Mutational analysis of a nanobody against a streptococcal phage integrase domain

The target is a phage integrase N-terminal SAM-like domain-containing protein from Streptococcus.

Target sequence: MGSIKSIPSLLKRVGGSLTIICNYFRKECIMPRKRNSLKHDLFIAASKNITNNRTRTSYKRAITRFTKWAKEHNIKKKSDITEEVIQLYQLDLNDDPKQYSVATIHTYLAPICKAVDINMNID

Starting nanobody, numbered sequentially along the chain: QVQLQESGGGLVQAGGSLRLSCAAAGRKYDRYAMGWFRQAPGKEREFVGTMSVLEGDTYYADSVKGRFIISRDNAKNTVYLQMNSLKPEDTAVYYCAAALIPRYDADEYDYWGQGTQVTVSS

Predicted complex (target, then binder):
Amino acid sequence: MGSIKSIPSLLKRVGGSLTIICNYFRKECIMPRKRNSLKHDLFIAASKNITNNRTRTSYKRAITRFTKWAKEHNIKKKSDITEEVIQLYQLDLNDDPKQYSVATIHTYLAPICKAVDINMNID
Amino acid sequence: QVQLQESGGGLVQAGGSLRLSCAAAGRKYDRYAMGWFRQAPGKEREFVGTMSVLEGDTYYADSVKGRFIISRDNAKNTVYLQMNSLKPEDTAVYYCAAALIPRYDADEYDYWGQGTQVTVSS
């Protein structure tokens, strides 16, 4: 925060976004908590108690692919991820030009299911 | 791209029934939740109801709940809106829309039909 020019607005909305409110004169600067991305939230949830670096790297890859797809479909938070969303994602994996094996599809789906606590049979 | 085409609109007397159809085509059209919206003259587009893709769960606006029924025929790639016990305030242009999951806000729907007029006379 470089300089504070004037008494800041209480709340400002541009295109549906909220902006930071800072009350410089009272030396109170209330920075909103940085919202964690869906990718970050899913990774933290899926990797709880996982210390193996190879597994954590695999989880990061799976979650990255999922969140790219999720962004294209306006799925922005963990609560949006239902069993139906995961089933639709499985169809997307099945359509991938790389023609993933069943084992690879399991590798992509498992961290997502773990992160949102949904038990799904892939076969 | 998903393409949507509504049909079945028309003039009907109060208390009557009408069935709208929304035919879907295009790439992966069967991966989308289908919804219905309506817009009366001078008003904003309002949510009517929607149906989820795989489970077929339906969700309705309070103003139509119990009178309108959404159904689908996967063989014809078509979603229907059965409108019963119609009232003059149901007069509007009805739009079919598609999104991955059921949504209540029109801004969250990715694809839209061109609309079909429904007029309910007294």

All structures and binding outcomes described here are computed predictions, not measurements.

1. The double mutation E55D/L100P is computed to be unfavorable. In the starting nanobody, the backbone of Glu55 in CDR2 hydrogen-bonds to target Glu84, while Leu100 in CDR3 rests against target Trp69, His73, Ile75 and Leu88. The variant cannot be placed reliably. Proline may distort CDR3, but its effect cannot be separated from that of Asp55, and the starting sequence remains the template.

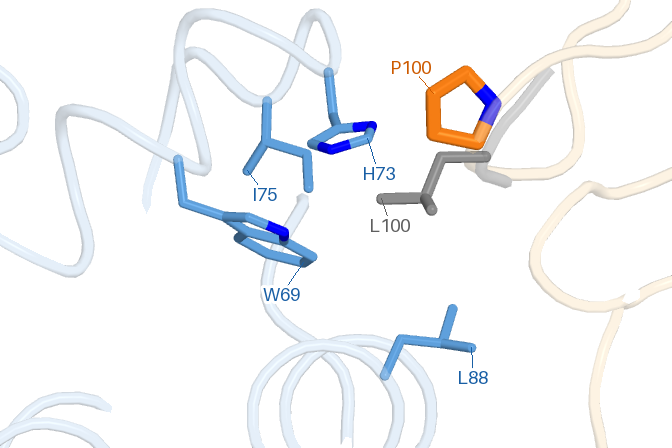
L100P overlaid on the earlier pose, with the old side chain gray, the new one orange, and target Trp69, His73, Ile75 and Leu88 blue. Here and below, any dashes link polar atoms that lie close in one sampled model; the text counts only contacts that most of the models share.

2. With L100H, predicted binding is improved. Histidine keeps only the contact with target His73, giving up leucine's wider hydrophobic packing. Elsewhere, binder Lys28 switches its salt bridge from target Asp95 to Asp92, binder Arg31 also reaches Asp92, and binder Val53 packs against target Glu84, although Glu55 loses its backbone bond there. The benefit may lie in this reseating of the nanobody, and the design becomes the template.

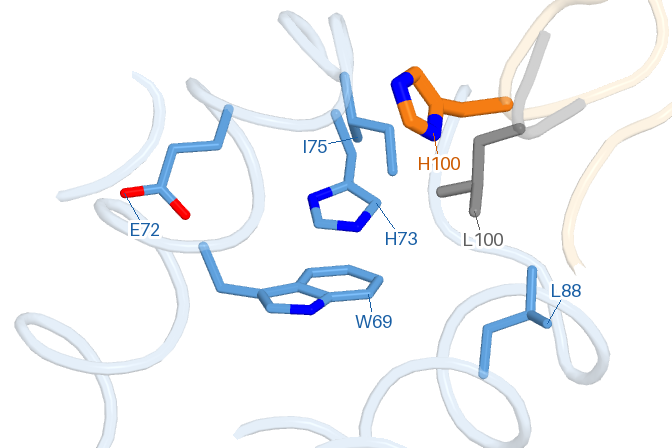
L100H beside target Trp69, Glu72, His73, Ile75 and Leu88.

3. I101W/P102Y comes out far behind in the prediction. In the template's CDR3, Ile101 lies against target Ile75 and Asp80, and Pro102 only grazes Glu84. No dependable pose emerges with the two aromatic residues. Crowding or the loss of proline's constraint on the loop could be responsible, and neither mutation is kept.

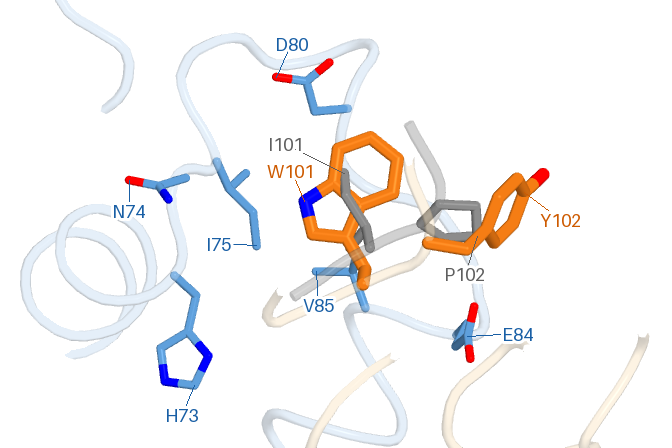
I101W/P102Y near target Ile75, Asp80, Glu84 and Val85.

4. E55R leaves predicted binding essentially unchanged. Binder Glu55 makes only glancing contact with target Glu84 and Gln87, whereas Arg55 forms a backbone hydrogen bond to Glu84. A positive charge should suit this acidic surface, but the arginine makes no salt bridge here, which may explain the lack of benefit. The template stands.

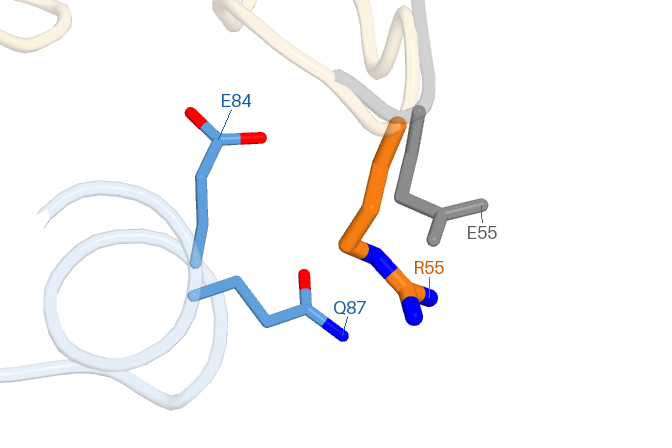
E55R with target Glu84 and Gln87.

5. V53A is computed to be favorable. Alanine keeps this CDR2 position's backbone hydrogen bond to target Glu84 while shedding valine's packing against Glu84 and Leu88. Binder Arg31 now touches Leu88, and binder Glu55 regains its backbone bond to Glu84, though it also nears the like-charged target Glu83. The smaller side chain plausibly lets the loop settle closer to the helix. Ala53 is carried forward.

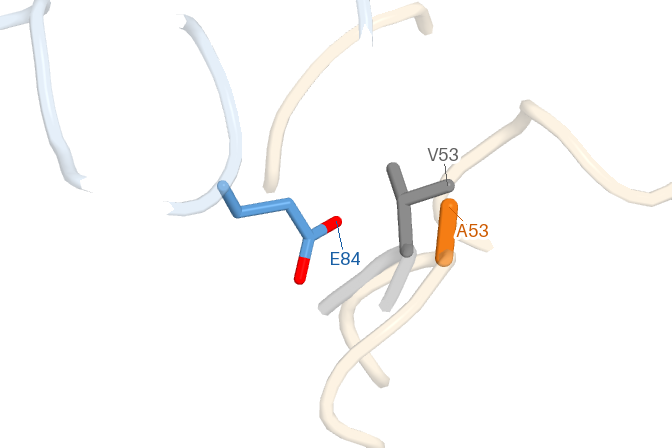
V53A at target Glu84, with the earlier binder overlaid on the new pose.

6. Predicted binding is sharply reduced by S52N/I101R. Binder Ser52 hydrogen-bonds to target Glu84, and binder Ile101 packs against target Ile75 and Asp80. Although asparagine can donate hydrogen bonds and arginine might pair with Asp80, the modelled complex becomes too uncertain to interpret. Either larger side chain may fit poorly, and the template is retained.

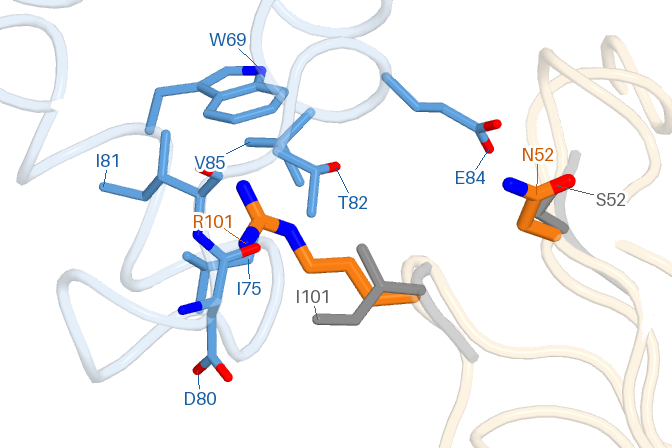
S52N/I101R overlaid on the earlier pose, near target Ile75, Asp80 and Glu84.

7. L54D/Y59L is computed to be strongly unfavorable and yields no trustworthy pose. Leu54 in CDR2 bonds to target Glu84 through its backbone and lies across Glu84, Gln87, Leu88 and Leu91, while binder Tyr59 has no persistent target contact. Aspartate would put a negative charge on a partly hydrophobic, partly acidic surface, making it the likelier cause, though the pair does not isolate it. Both mutations are dropped.

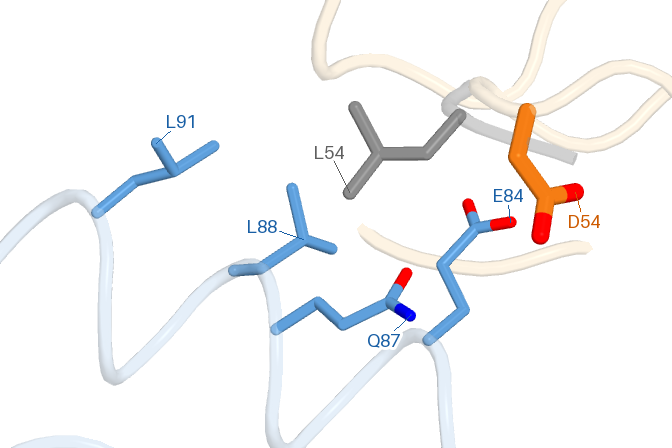
L54D overlaid on the earlier pose, facing target Glu84, Gln87, Leu88 and Leu91.

8. E55R/E108W comes out ahead in the prediction. Binder Glu55 sits close to the like charges of target Glu83 and Glu84. Arg55 instead forms a salt bridge with Glu83 and packs against Glu84, preserving the backbone bond. In CDR3, Glu108 has no stable contact, whereas Trp108 lies against Asn74 and Lys76 in a target loop. Both changes look useful, but E55R alone was neutral in design 4, before Ala53 was present, so the credit cannot be divided. Both enter the template.

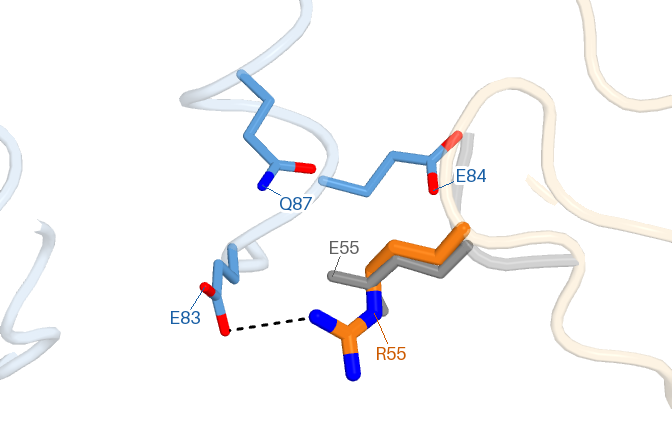
E55R with target Glu83, Glu84 and Gln87.

9. For H100F/R103Y, predicted binding is greatly reduced. Binder His100 contacts target His73, while binder Arg103 hydrogen-bonds to the backbone of target Asn74 and forms a salt bridge with Asp80. Tyrosine cannot supply that charge, and phenylalanine lacks histidine's polar nitrogens. Either loss might explain why no well-defined complex is obtained, and the template is unaltered.

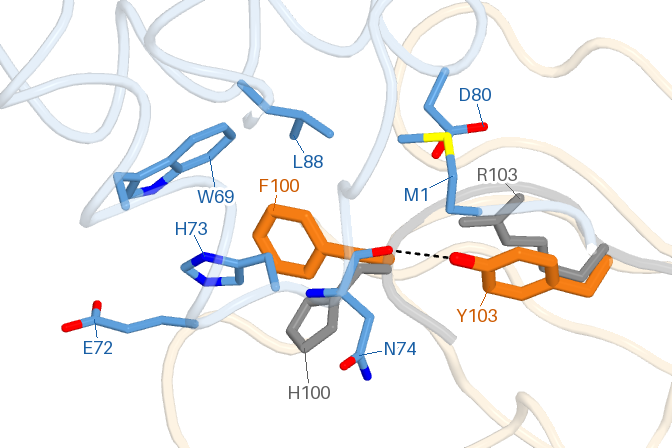
H100F/R103Y near target His73, Asn74 and Asp80.

10. S52Y on its own falls far behind in the prediction, leaving the nanobody without a reliable placement. Tyrosine retains a hydroxyl group but holds it much farther from the backbone. The hydrogen bond from binder Ser52 to target Glu84 therefore seems to need a short side chain, consistent with design 6. Serine stays.

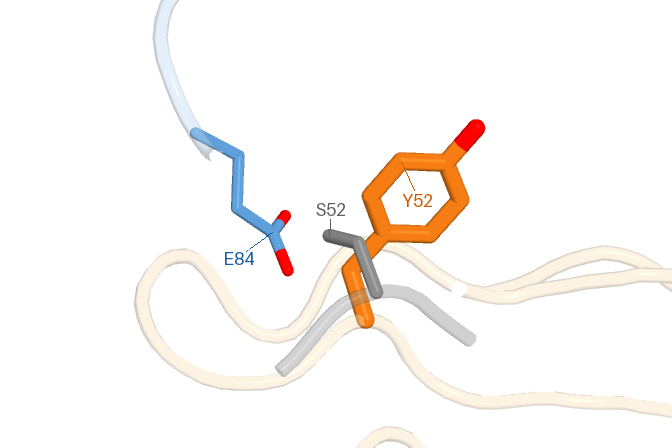
S52Y beside target Glu84.

11. Y29A/Y32R is computed to be favorable. Neither CDR1 position makes a lasting target contact before or after mutation. The variant even loses a salt bridge that the template makes between binder Lys28 and target Asp95, along with the packing of binder Arg55 against target Glu84. The contacts do not explain the gain, which might reflect loop shape or added positive charge. This design becomes the template.

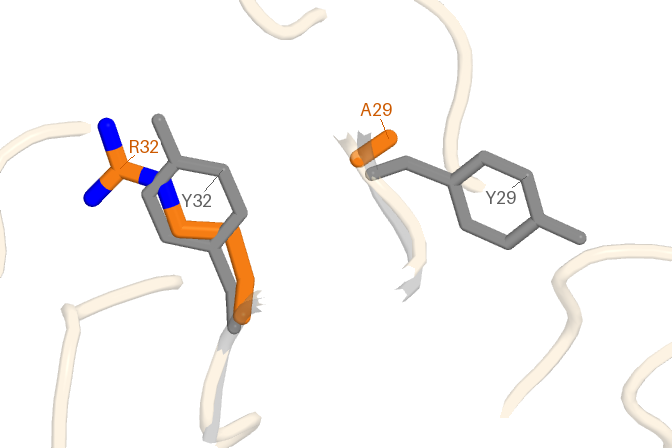
Y29A/Y32R, with no target residue close enough to be drawn.

12. L54F is computed to be markedly unfavorable and is not adopted. Phenylalanine is hydrophobic like the binder's leucine, yet the fit against target Glu84, Gln87, Leu88 and Leu91 gives way to an uncertain pose. Together with design 7, this suggests that the site needs leucine's size and shape as well as its nonpolar character.

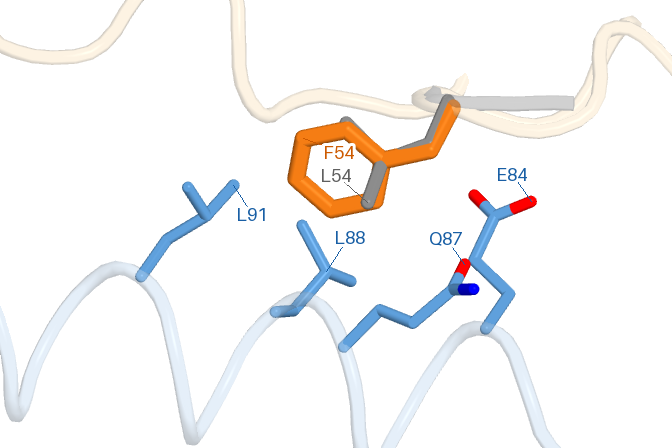
L54F overlaid on the earlier pose, facing target Glu84, Gln87, Leu88 and Leu91.

13. The reversion H100L comes out far behind in the prediction. Leucine again spreads across target Trp69, His73, Ile75 and Leu88, and binder Lys28, Ala53 and Ile101 gain packing against target Asp92, Leu88 and Ile75, respectively. However, CDR2 loses the hydrogen bond from Ser52 to target Glu84, the contact of Leu54 with Gln87 and the salt bridge from Arg55 to Glu83. As in design 2, position 100 appears to influence how the whole nanobody sits, and extra packing does not compensate. His100 is kept.

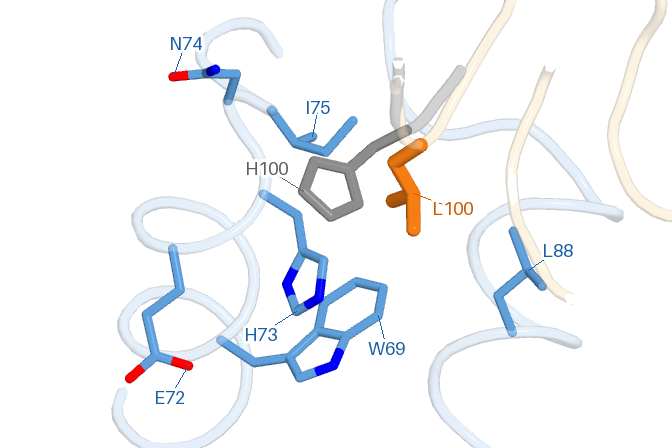
H100L among target Trp69, His73, Ile75 and Leu88.

14. With R31E/S52R, predicted binding is much reduced and no credible pose remains. Arg31 in CDR1 lies along target Leu88 and Leu91 and forms salt bridges with Asp92 and Asp95, which glutamate would be expected to repel. Arginine at binder position 52 is probably too long to reproduce serine's bond to target Glu84. Either mutation could suffice, and the template is retained.

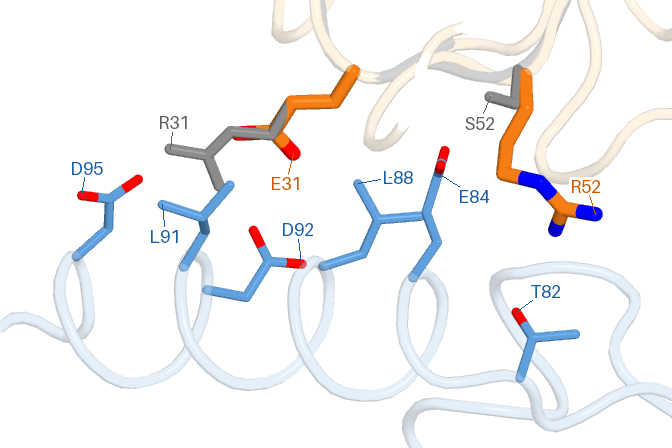
R31E/S52R overlaid on the earlier pose, near target Glu84, Leu88, Leu91, Asp92 and Asp95.

15. K28H/H100Q is computed to be highly unfavorable. Histidine, being shorter and mostly neutral, is unlikely to maintain the salt bridge from binder Lys28 to target Asp92. Glutamine removes the ring that binder His100 sets against target His73. The variant's placement is too doubtful to show which loss matters more, and it is set aside.

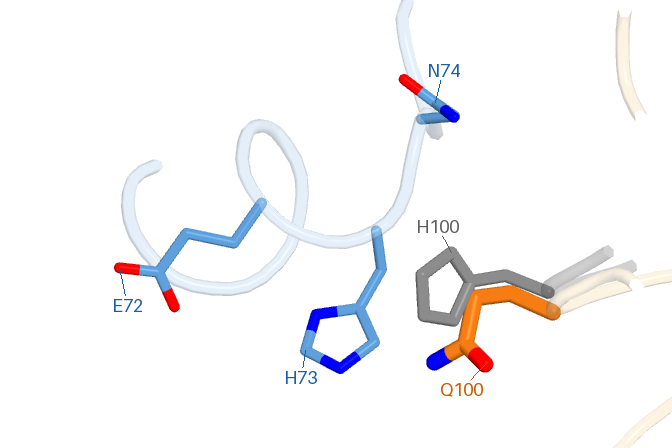
H100Q near target Glu72, His73 and Asn74.

The best design overall is design 11, which carries Y29A/Y32R/V53A/E55R/L100H/E108W. It has a confidently modelled interface and comes out far ahead of the starting nanobody in the prediction.

Final sequence: QVQLQESGGGLVQAGGSLRLSCAAAGRKADRRAMGWFRQAPGKEREFVGTMSALRGDTYYADSVKGRFIISRDNAKNTVYLQMNSLKPEDTAVYYCAAAHIPRYDADWYDYWGQGTQVTVSS

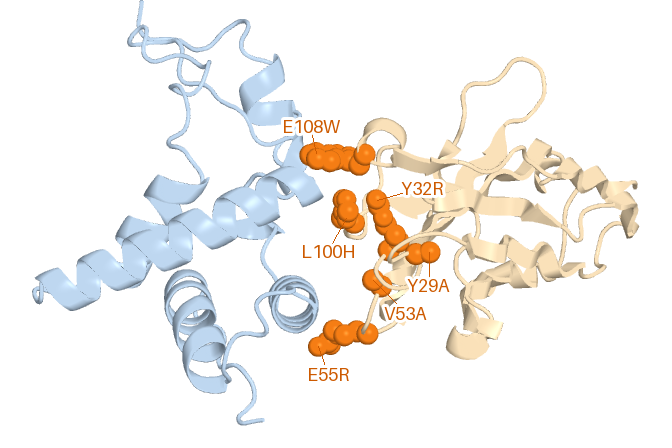
The whole final complex, with the target pale blue, the binder pale orange and side chains that differ from the start shown as orange spheres.

For this target, the predictions favor a binder that meets acidic residues with positive charge: Lys28 and Arg31 at target Asp92 and Asp95, Arg55 at Glu83, and Arg103 at Asp80. Target Glu84 anchors CDR2, accepting hydrogen bonds from Ser52 and the backbone of residues 53 to 55. Small side chains are preferred at binder positions 52 and 53, and leucine at 54 covers target Leu88 and Leu91. In CDR3, histidine at 100 is favored over leucine beside target His73, with Ile101 against Asp80 and Trp108 against the loop bearing Asn74 and Lys76. The predictions argue against aromatic bulk at 52 or 54 and against hydrophobic packing gained at the expense of CDR2's polar contacts. Less certainly, because these mutations occur only in pairs, they also disfavor acidic residues at 31 or 54, larger side chains at 101 and 102, and removal of the charge at 28 or 103.